User: The target is ribosome-binding factor A from Bacillota: MNNKRINRISEEVKKALSYIISNDLKDPRISPMTSVTHVDVTGDLRYAKVYISVLGNEREKDNTIKGLESAKGFIRNEIGDKVDLRYIPEPIFQLDESIERGIYMSKLIDKVNKKDKRGSTDE

The starting antibody Fv, numbered sequentially along each chain, is: VH: QVQLVQSGAEVKKPGASVKVSCKAFGYTFTDFYIHWVRQAPGQGLEWVGWIKPKKGRTNYAQKFQGRVTMTRDTSISTAYMELSRLRSDDTAVYYCARNLQGGYALAIWGQGTMVTVSS VL: DIQMTQSPSSVSASVGDRVTIACRASESVFYSLNWYQQRPGKAPQLLIYAADKLQSGVPSRFSGSGSGTDFTLTINSLQPEDFATYYCQQGNNEPLTFGGGTKLEIK

In silico complex, binder last:
Amino acid sequence: MNNKRINRISEEVKKALSYIISNDLKDPRISPMTSVTHVDVTGDLRYAKVYISVLGNEREKDNTIKGLESAKGFIRNEIGDKVDLRYIPEPIFQLDESIERGIYMSKLIDKVNKKDKRGSTDE
Amino acid sequence: QVQLVQSGAEVKKPGASVKVSCKAFGYTFTDFYIHWVRQAPGQGLEWVGWIKPKKGRTNYAQKFQGRVTMTRDTSISTAYMELSRLRSDDTAVYYCARNLQGGYALAIWGQGTMVTVSS
Amino acid sequence: DIQMTQSPSSVSASVGDRVTIACRASESVFYSLNWYQQRPGKAPQLLIYAADKLQSGVPSRFSGSGSGTDFTLTINSLQPEDFATYYCQQGNNEPLTFGGGTKLEIK
Repeated sequence: MNNKRINRISEEVKKALSYIISNDLKDPRISPMTSVTHVDVTGDLRYAKVYISVLGNEREKDNTIKGLESAKGFIRNEIGDKVDLRYIPEPIFQLDESIERGIYMSKLIDKVNKKDKRGSTDE
Repeated sequence: QVQLVQSGAEVKKPGASVKVSCKAFGYTFTDFYIHWVRQAPGQGLEWVGWIKPKKGRTNYAQKFQGRVTMTRDTSISTAYMELSRLRSDDTAVYYCARNLQGGYALAIWGQGTMVTVSS
Repeated sequence: DIQMTQSPSSVSASVGDRVTIACRASESVFYSLNWYQQRPGKAPQLLIYAADKLQSGVPSRFSGSGSGTDFTLTINSLQPEDFATYYCQQGNNEPLTFGGGTKLEIK
């Protein structure tokens, strides 16, 4: 399987997963602030590594993964309804914290710059 | 009200086929999976397979692959399970069941169809 | 295939008792574990889904817990209508598989 085909499949699976998570799952553990940031389908097409961004605290992130993991078989079969694939890869869900890490680092840099400019403040 | 209503009991000889129907009421038939589960007398529950009526996609337990066919008629909201080359150990109650949205918990069950295979 | 092992296979108990039923999967099913009640001559009825979520209309004396490979159904303060057979079922991978059942009998 060449990289162009795998990349196309990964983008189709990402689109399907985004729809499924937003519309087909009713588990209240899944945060409404959840998005699929990217999908990496393995070269053998057996697995789809699904990166999930959840804007919230650690409990909200954990609950979202629990909700997704309670529906893995269902999600895989719903991908099969939306993507024309001979074999449907098994989704493996993981948190993608890169966006939130960037926001945290930006806030940390701003906080340090304010302290350097004004010295110590009580705020 | 949401319900599944199955066809009546069947008595068959070894080597024959049986086709059980499952009519859905009170929900959008194409939005959910129909699972088939059987229970031999005095035994536990055994999953046979599922059909998703929208496109007619199926998944069968390997034990039944080659002998079971699941179909549907969306115009009458009805799913079917046909089991061929019947053996005496196929004697069981056959249930259809609908999943909950977002998983494979089986929330709505038909009343069951007794299939007896005897010479 | 994921094997589901229930224990005990049967239990005798009295009205008002607390009963626990265990279910073990041969490999992780994450939170995709469901519990059913079956009365003699009736279809199974869903009690618990997604390991610990109570199905609509099920009394709060029923509860589920666990994740991964080890799960428990708990019935607090048994009632006469609770004497039935209980099954666990994993929904993580096809084929969907059930435990062997636990028959709850009146003492």

Advisor: All structures and outcomes here are computed predictions, not laboratory measurements.

User: What does light K53->M do?

Advisor: It is predicted to be beneficial. In CDR-L2, lysine lies against target R29; methionine reaches both P28 and R29, and the light A50 backbone gains a hydrogen bond to R29. Removing a positive charge beside an arginine plausibly helps. This mutant becomes the parent sequence.

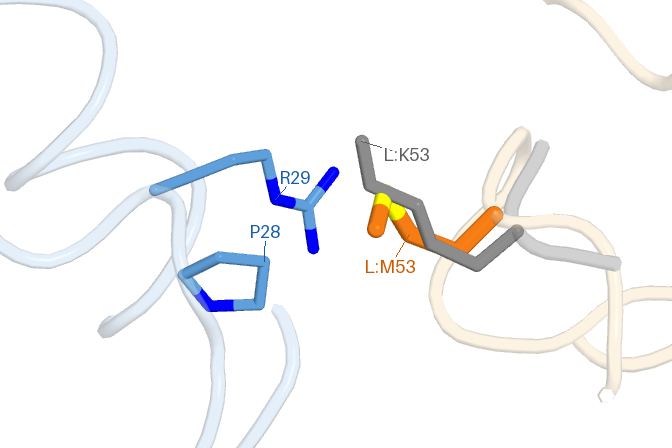
Light K53->M beside target P28 and R29, with the old side chain gray, the new one orange and target residues blue. The close-ups each come from a single predicted structure, whose polar contacts are dashed; some don't hold up in repeat predictions, and the text doesn't count them.

User: What about light F30->G + light M53->A?

Advisor: The pair is predicted to be deleterious, so the parent stays. Light F30 in CDR-L1 gives up its packing against target E69 and K72, while alanine loses P28 and only grazes R29. Heavy K55 also loses its hydrogen bond to the target D81 backbone. Either truncation could be responsible.

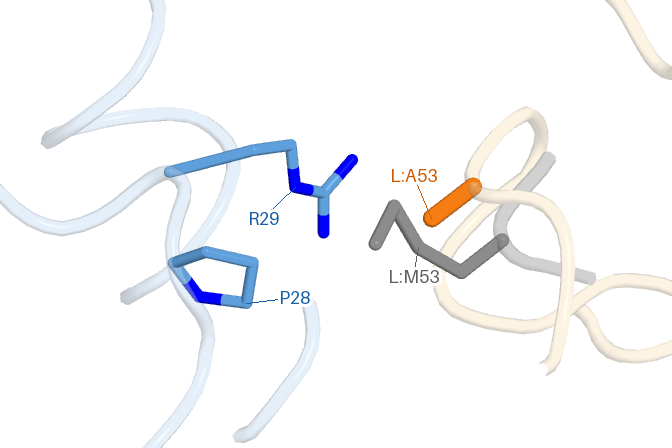
Light M53->A with target P28 and R29.

User: And heavy G103->Y?

Advisor: It is predicted to be neutral and is not kept. This CDR-H3 glycine hardly reaches target F74. Tyrosine rests against D27 and S70 and hydrogen-bonds to D27, but the bond from light A50 to target R29 disappears, perhaps offsetting the gain.

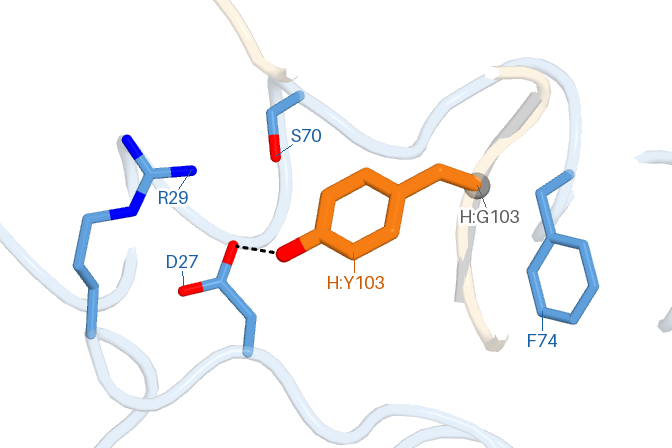
Heavy G103->Y with target D27, R29, S70 and F74.

User: How does light S32->N fare?

Advisor: By the model, this mutant is less likely to bind. Both residues hydrogen-bond from CDR-L1 to the target S70 backbone, but only serine also packs against S70. Neighboring contacts with target E69, K72 and G73 are lost too, suggesting that the larger amide disturbs a close fit.

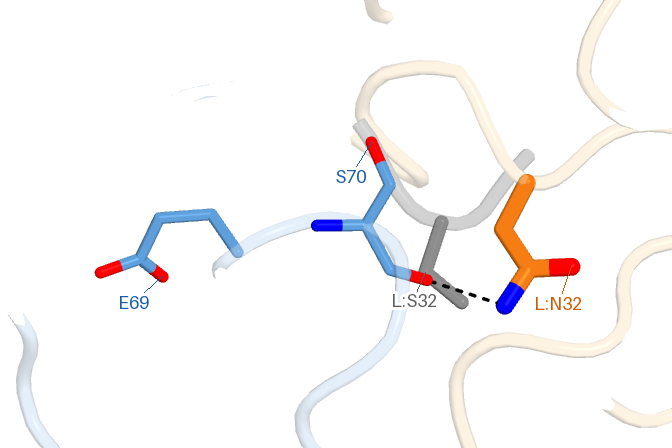
Light S32->N with target E69 and S70.

User: What happens with heavy K52->N + light N92->R?

Advisor: Together they are predicted to be deleterious. In CDR-H2, heavy K52 trades salt bridges with target E78 and D81 for a hydrogen bond to D81. In CDR-L3, arginine replaces packing against target K72 with an E90 salt bridge and a backbone hydrogen bond to G73. The lost charge pairs may outweigh the new one, though neither change is isolated.

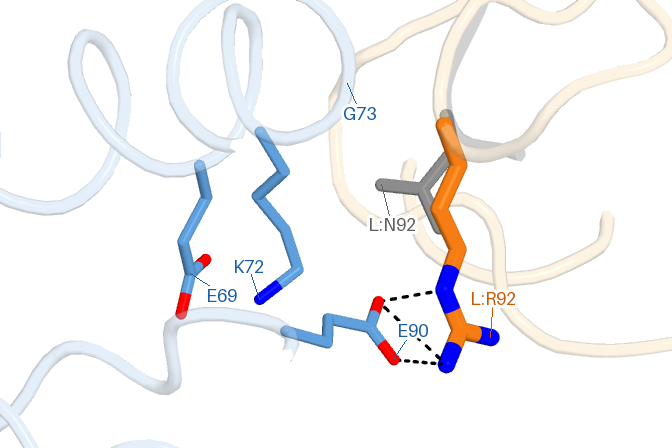
Light N92->R with target E69, K72, G73 and E90.

User: What does heavy Y104->N do?

Advisor: The model makes it more likely to bind, and it joins the parent sequence. The CDR-H3 tyrosine lies against target G73 and F74 and hydrogen-bonds to N77; asparagine keeps only the F74 contact, while heavy R57 gains packing against target D81. The contacts alone do not explain the improvement, though a smaller residue may relieve crowding.

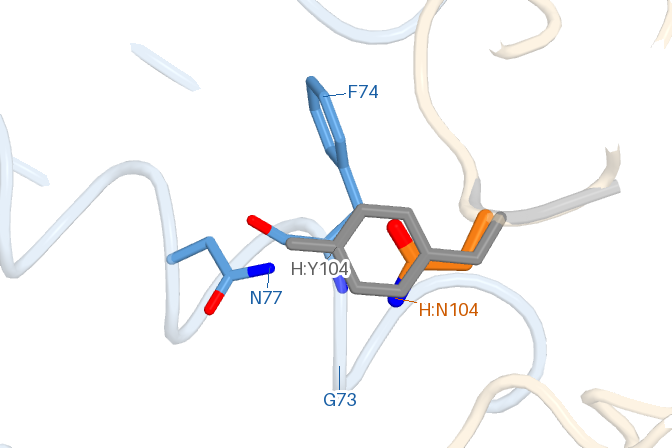
Heavy Y104->N with target G73, F74 and N77.

User: And light Y31->H?

Advisor: It is predicted to be deleterious. This CDR-L1 tyrosine spans target K66, E69 and S70. Histidine misses E69, and light N92 loses contact with target K72. The smaller ring probably covers this helical surface less well.

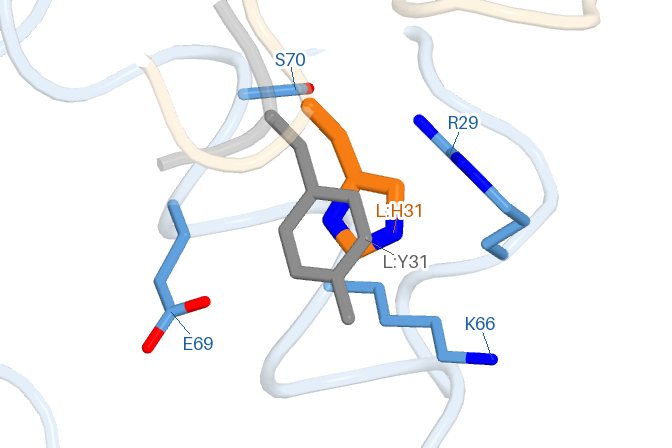
Light Y31->H with target R29, K66, E69 and S70.

User: How about light F30->S?

Advisor: The prediction is neutral, and the parent stays. Phenylalanine's packing against target E69 and K72 gives way to a hydrogen bond with E69. Light Y31 and light N92 also lose some packing, so the new polar contact may be compensating.

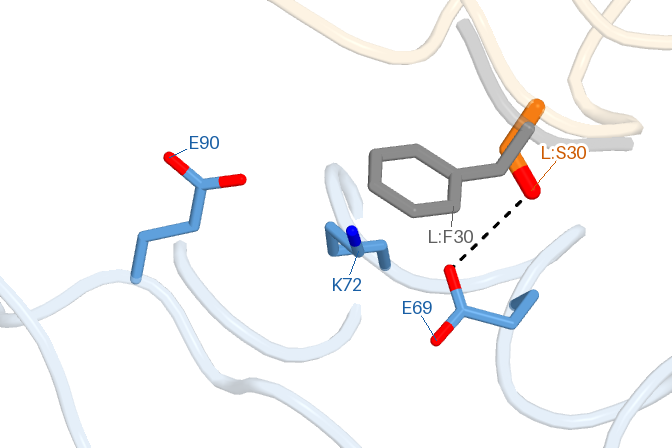
Light F30->S with target E69, K72 and E90.

User: What comes of heavy N99->W?

Advisor: It is predicted to be strongly deleterious. The CDR-H3 asparagine only brushes target F74. Tryptophan packs against that ring, but heavy N104 loses it, and light-chain contacts with target P28 and K72 vanish. The added bulk seems to displace other parts of the interface.

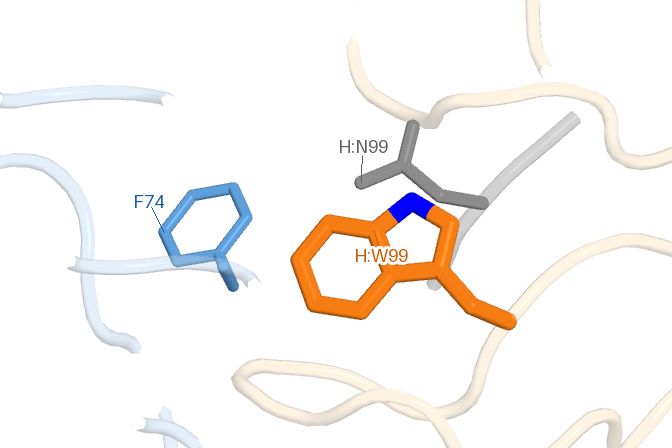
Heavy N99->W with target F74.

User: And light D52->S?

Advisor: It is predicted to be neutral and is not carried forward. The CDR-L2 aspartate forms salt bridges with target R29 and K66, whereas serine scarcely meets R29. Those bridges apparently add little, perhaps because water competes for the charges.

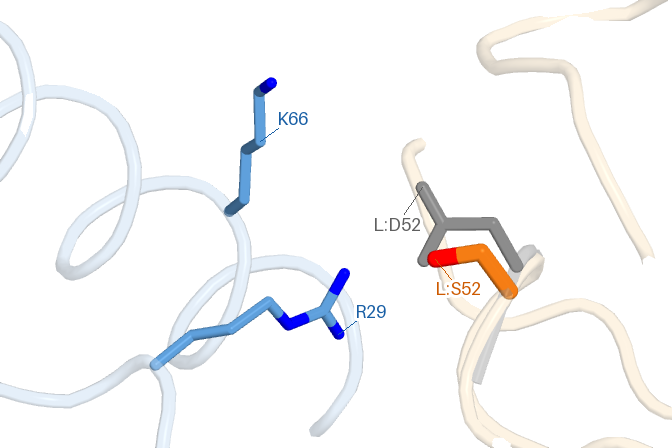
Light D52->S with target R29 and K66.

User: What about heavy G102->R + light S32->R?

Advisor: This mutant is far less likely to bind, by the model. In the parent, heavy G102 in CDR-H3 skims target D24, L25, A71 and F74, and light S32 hydrogen-bonds to target S70. The mutant cannot be placed reliably, so its contacts are unknown. One or both arginines may simply lack room.

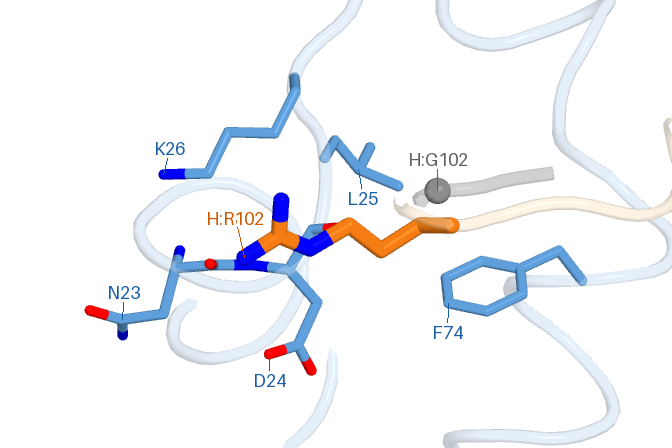
Heavy G102->R, laid onto the parent's pose, with target N23, D24, L25, K26 and F74.

User: How does heavy N104->W fare?

Advisor: It is predicted to be deleterious. Asparagine contacts only target F74, while tryptophan covers G73, F74 and N77, much as tyrosine does. Both aromatics trail asparagine despite touching more, which suggests a preference for a small polar residue.

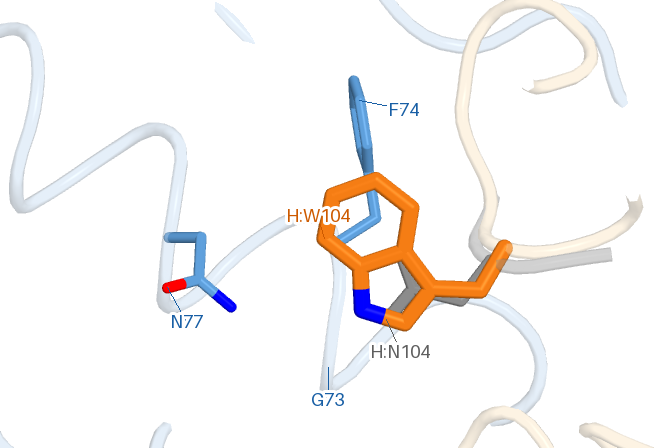
Heavy N104->W with target G73, F74 and N77.

User: And light Y31->E + light D52->W?

Advisor: The combination is predicted to be neutral, leaving the parent in place. Glutamate exchanges tyrosine's packing along target K66, E69 and S70 for a salt bridge with R29. Tryptophan loses aspartate's salt bridges but leans on R29, which light A50 and light M53 release. Gains and losses appear to balance.

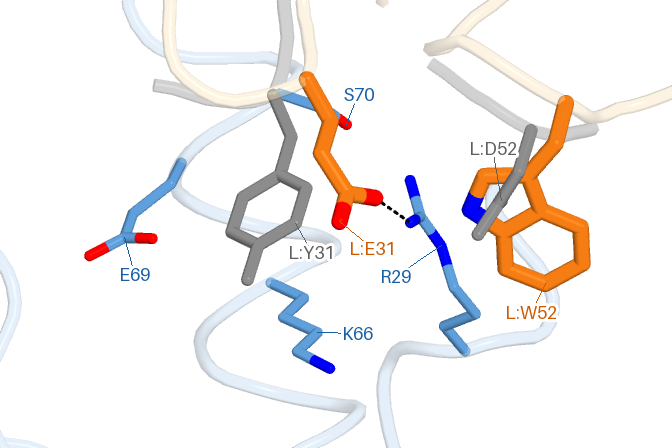
Light Y31->E + light D52->W with target R29, K66, E69 and S70.

User: What does heavy K55->N + heavy G103->H do?

Advisor: It is predicted to be beneficial, and both changes enter the parent sequence. In CDR-H2, lysine hydrogen-bonds to the target D81 backbone; asparagine also bonds to D81, and heavy K52 gains packing there. Histidine settles against target S70, where glycine only grazes F74. Light A50 loses its bond to target R29, and light M53 its contact with target P28. Neither change can be credited alone.

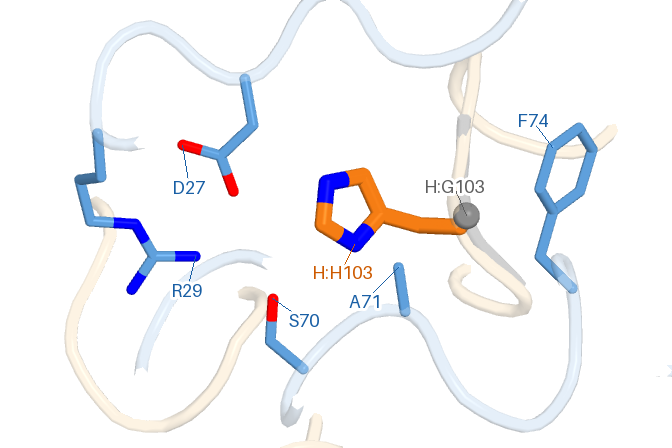
Heavy G103->H with target D27, R29, S70, A71 and F74.

User: How about heavy G102->A + light S32->L?

Advisor: The pair is predicted to be strongly deleterious. It enlarges the glycine near target A71 and F74 and removes the serine hydroxyl beside S70, and no dependable binding arrangement emerges. As with the arginines, crowding is plausible, but either position could be the cause.

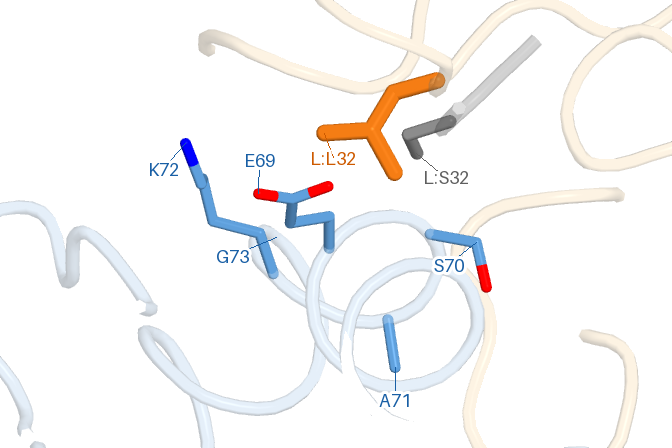
Light S32->L with target E69, S70, A71, K72 and G73.

User: And heavy N99->L + light A50->W?

Advisor: By the model, this mutant is much less likely to bind. Both original residues make only glancing contact. Leucine now presses on target F74, while the CDR-L2 tryptophan meets D27, R29, G67 and S70 and hydrogen-bonds to the S70 backbone. Light N92 loses target K72. The contacts do not explain so large a drop, though bulk at heavy 99 is again suspect.

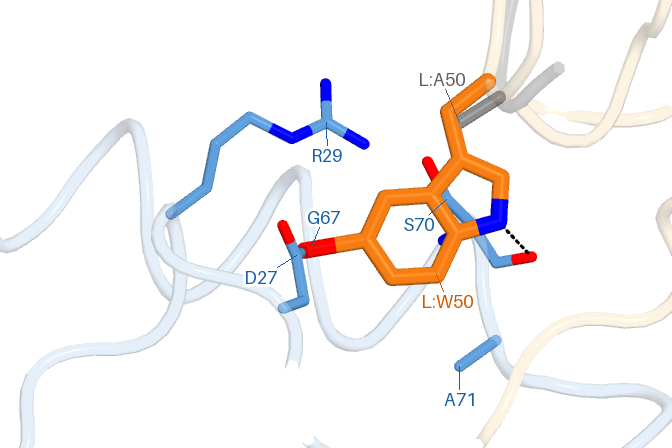
Light A50->W with target D27, R29, G67, S70 and A71.

User: Which design is best overall, and what does this target want?

Advisor: The best carries heavy K55->N + heavy G103->H + heavy Y104->N + light K53->M, and is predicted to be far more likely to bind than the start: VH: QVQLVQSGAEVKKPGASVKVSCKAFGYTFTDFYIHWVRQAPGQGLEWVGWIKPKNGRTNYAQKFQGRVTMTRDTSISTAYMELSRLRSDDTAVYYCARNLQGHNALAIWGQGTMVTVSS VL: DIQMTQSPSSVSASVGDRVTIACRASESVFYSLNWYQQRPGKAPQLLIYAADMLQSGVPSRFSGSGSGTDFTLTINSLQPEDFATYYCQQGNNEPLTFGGGTKLEIK

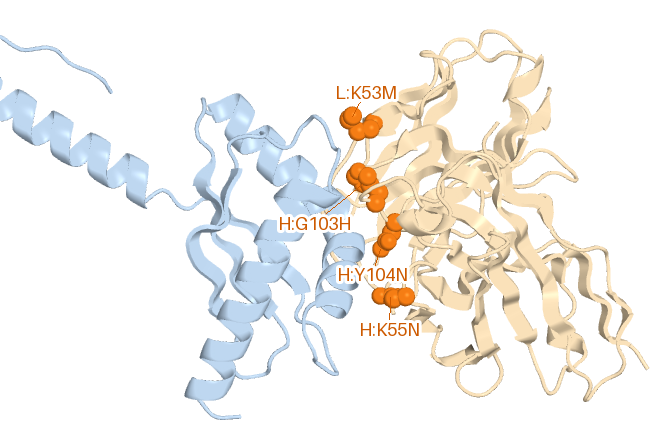
The final complex, with the target pale blue, the binder pale orange and side chains that differ from the start as orange spheres.

The predictions favor polar and positive partners for the target's helical N77, E78 and D81. Heavy K52 and heavy R57 supply salt bridges, while heavy Y33, heavy N55 and light E94 add hydrogen bonds. Aromatic packing comes from heavy Y33, heavy W50 and light Y31, where histidine is a poorer substitute.

They also favor an uncharged, flexible methionine at light 53 beside target R29, a small polar residue at heavy 104 beside target F74, and heavy H103 together with heavy N55. Light 30 and light 52 each tolerate serine.

What they mainly disfavor is bulk close to target S70 through F74: large residues at heavy 99, aromatics at heavy 104, and enlargement of light S32, alone or with heavy G102. Extra contacts there do not reliably improve predicted binding.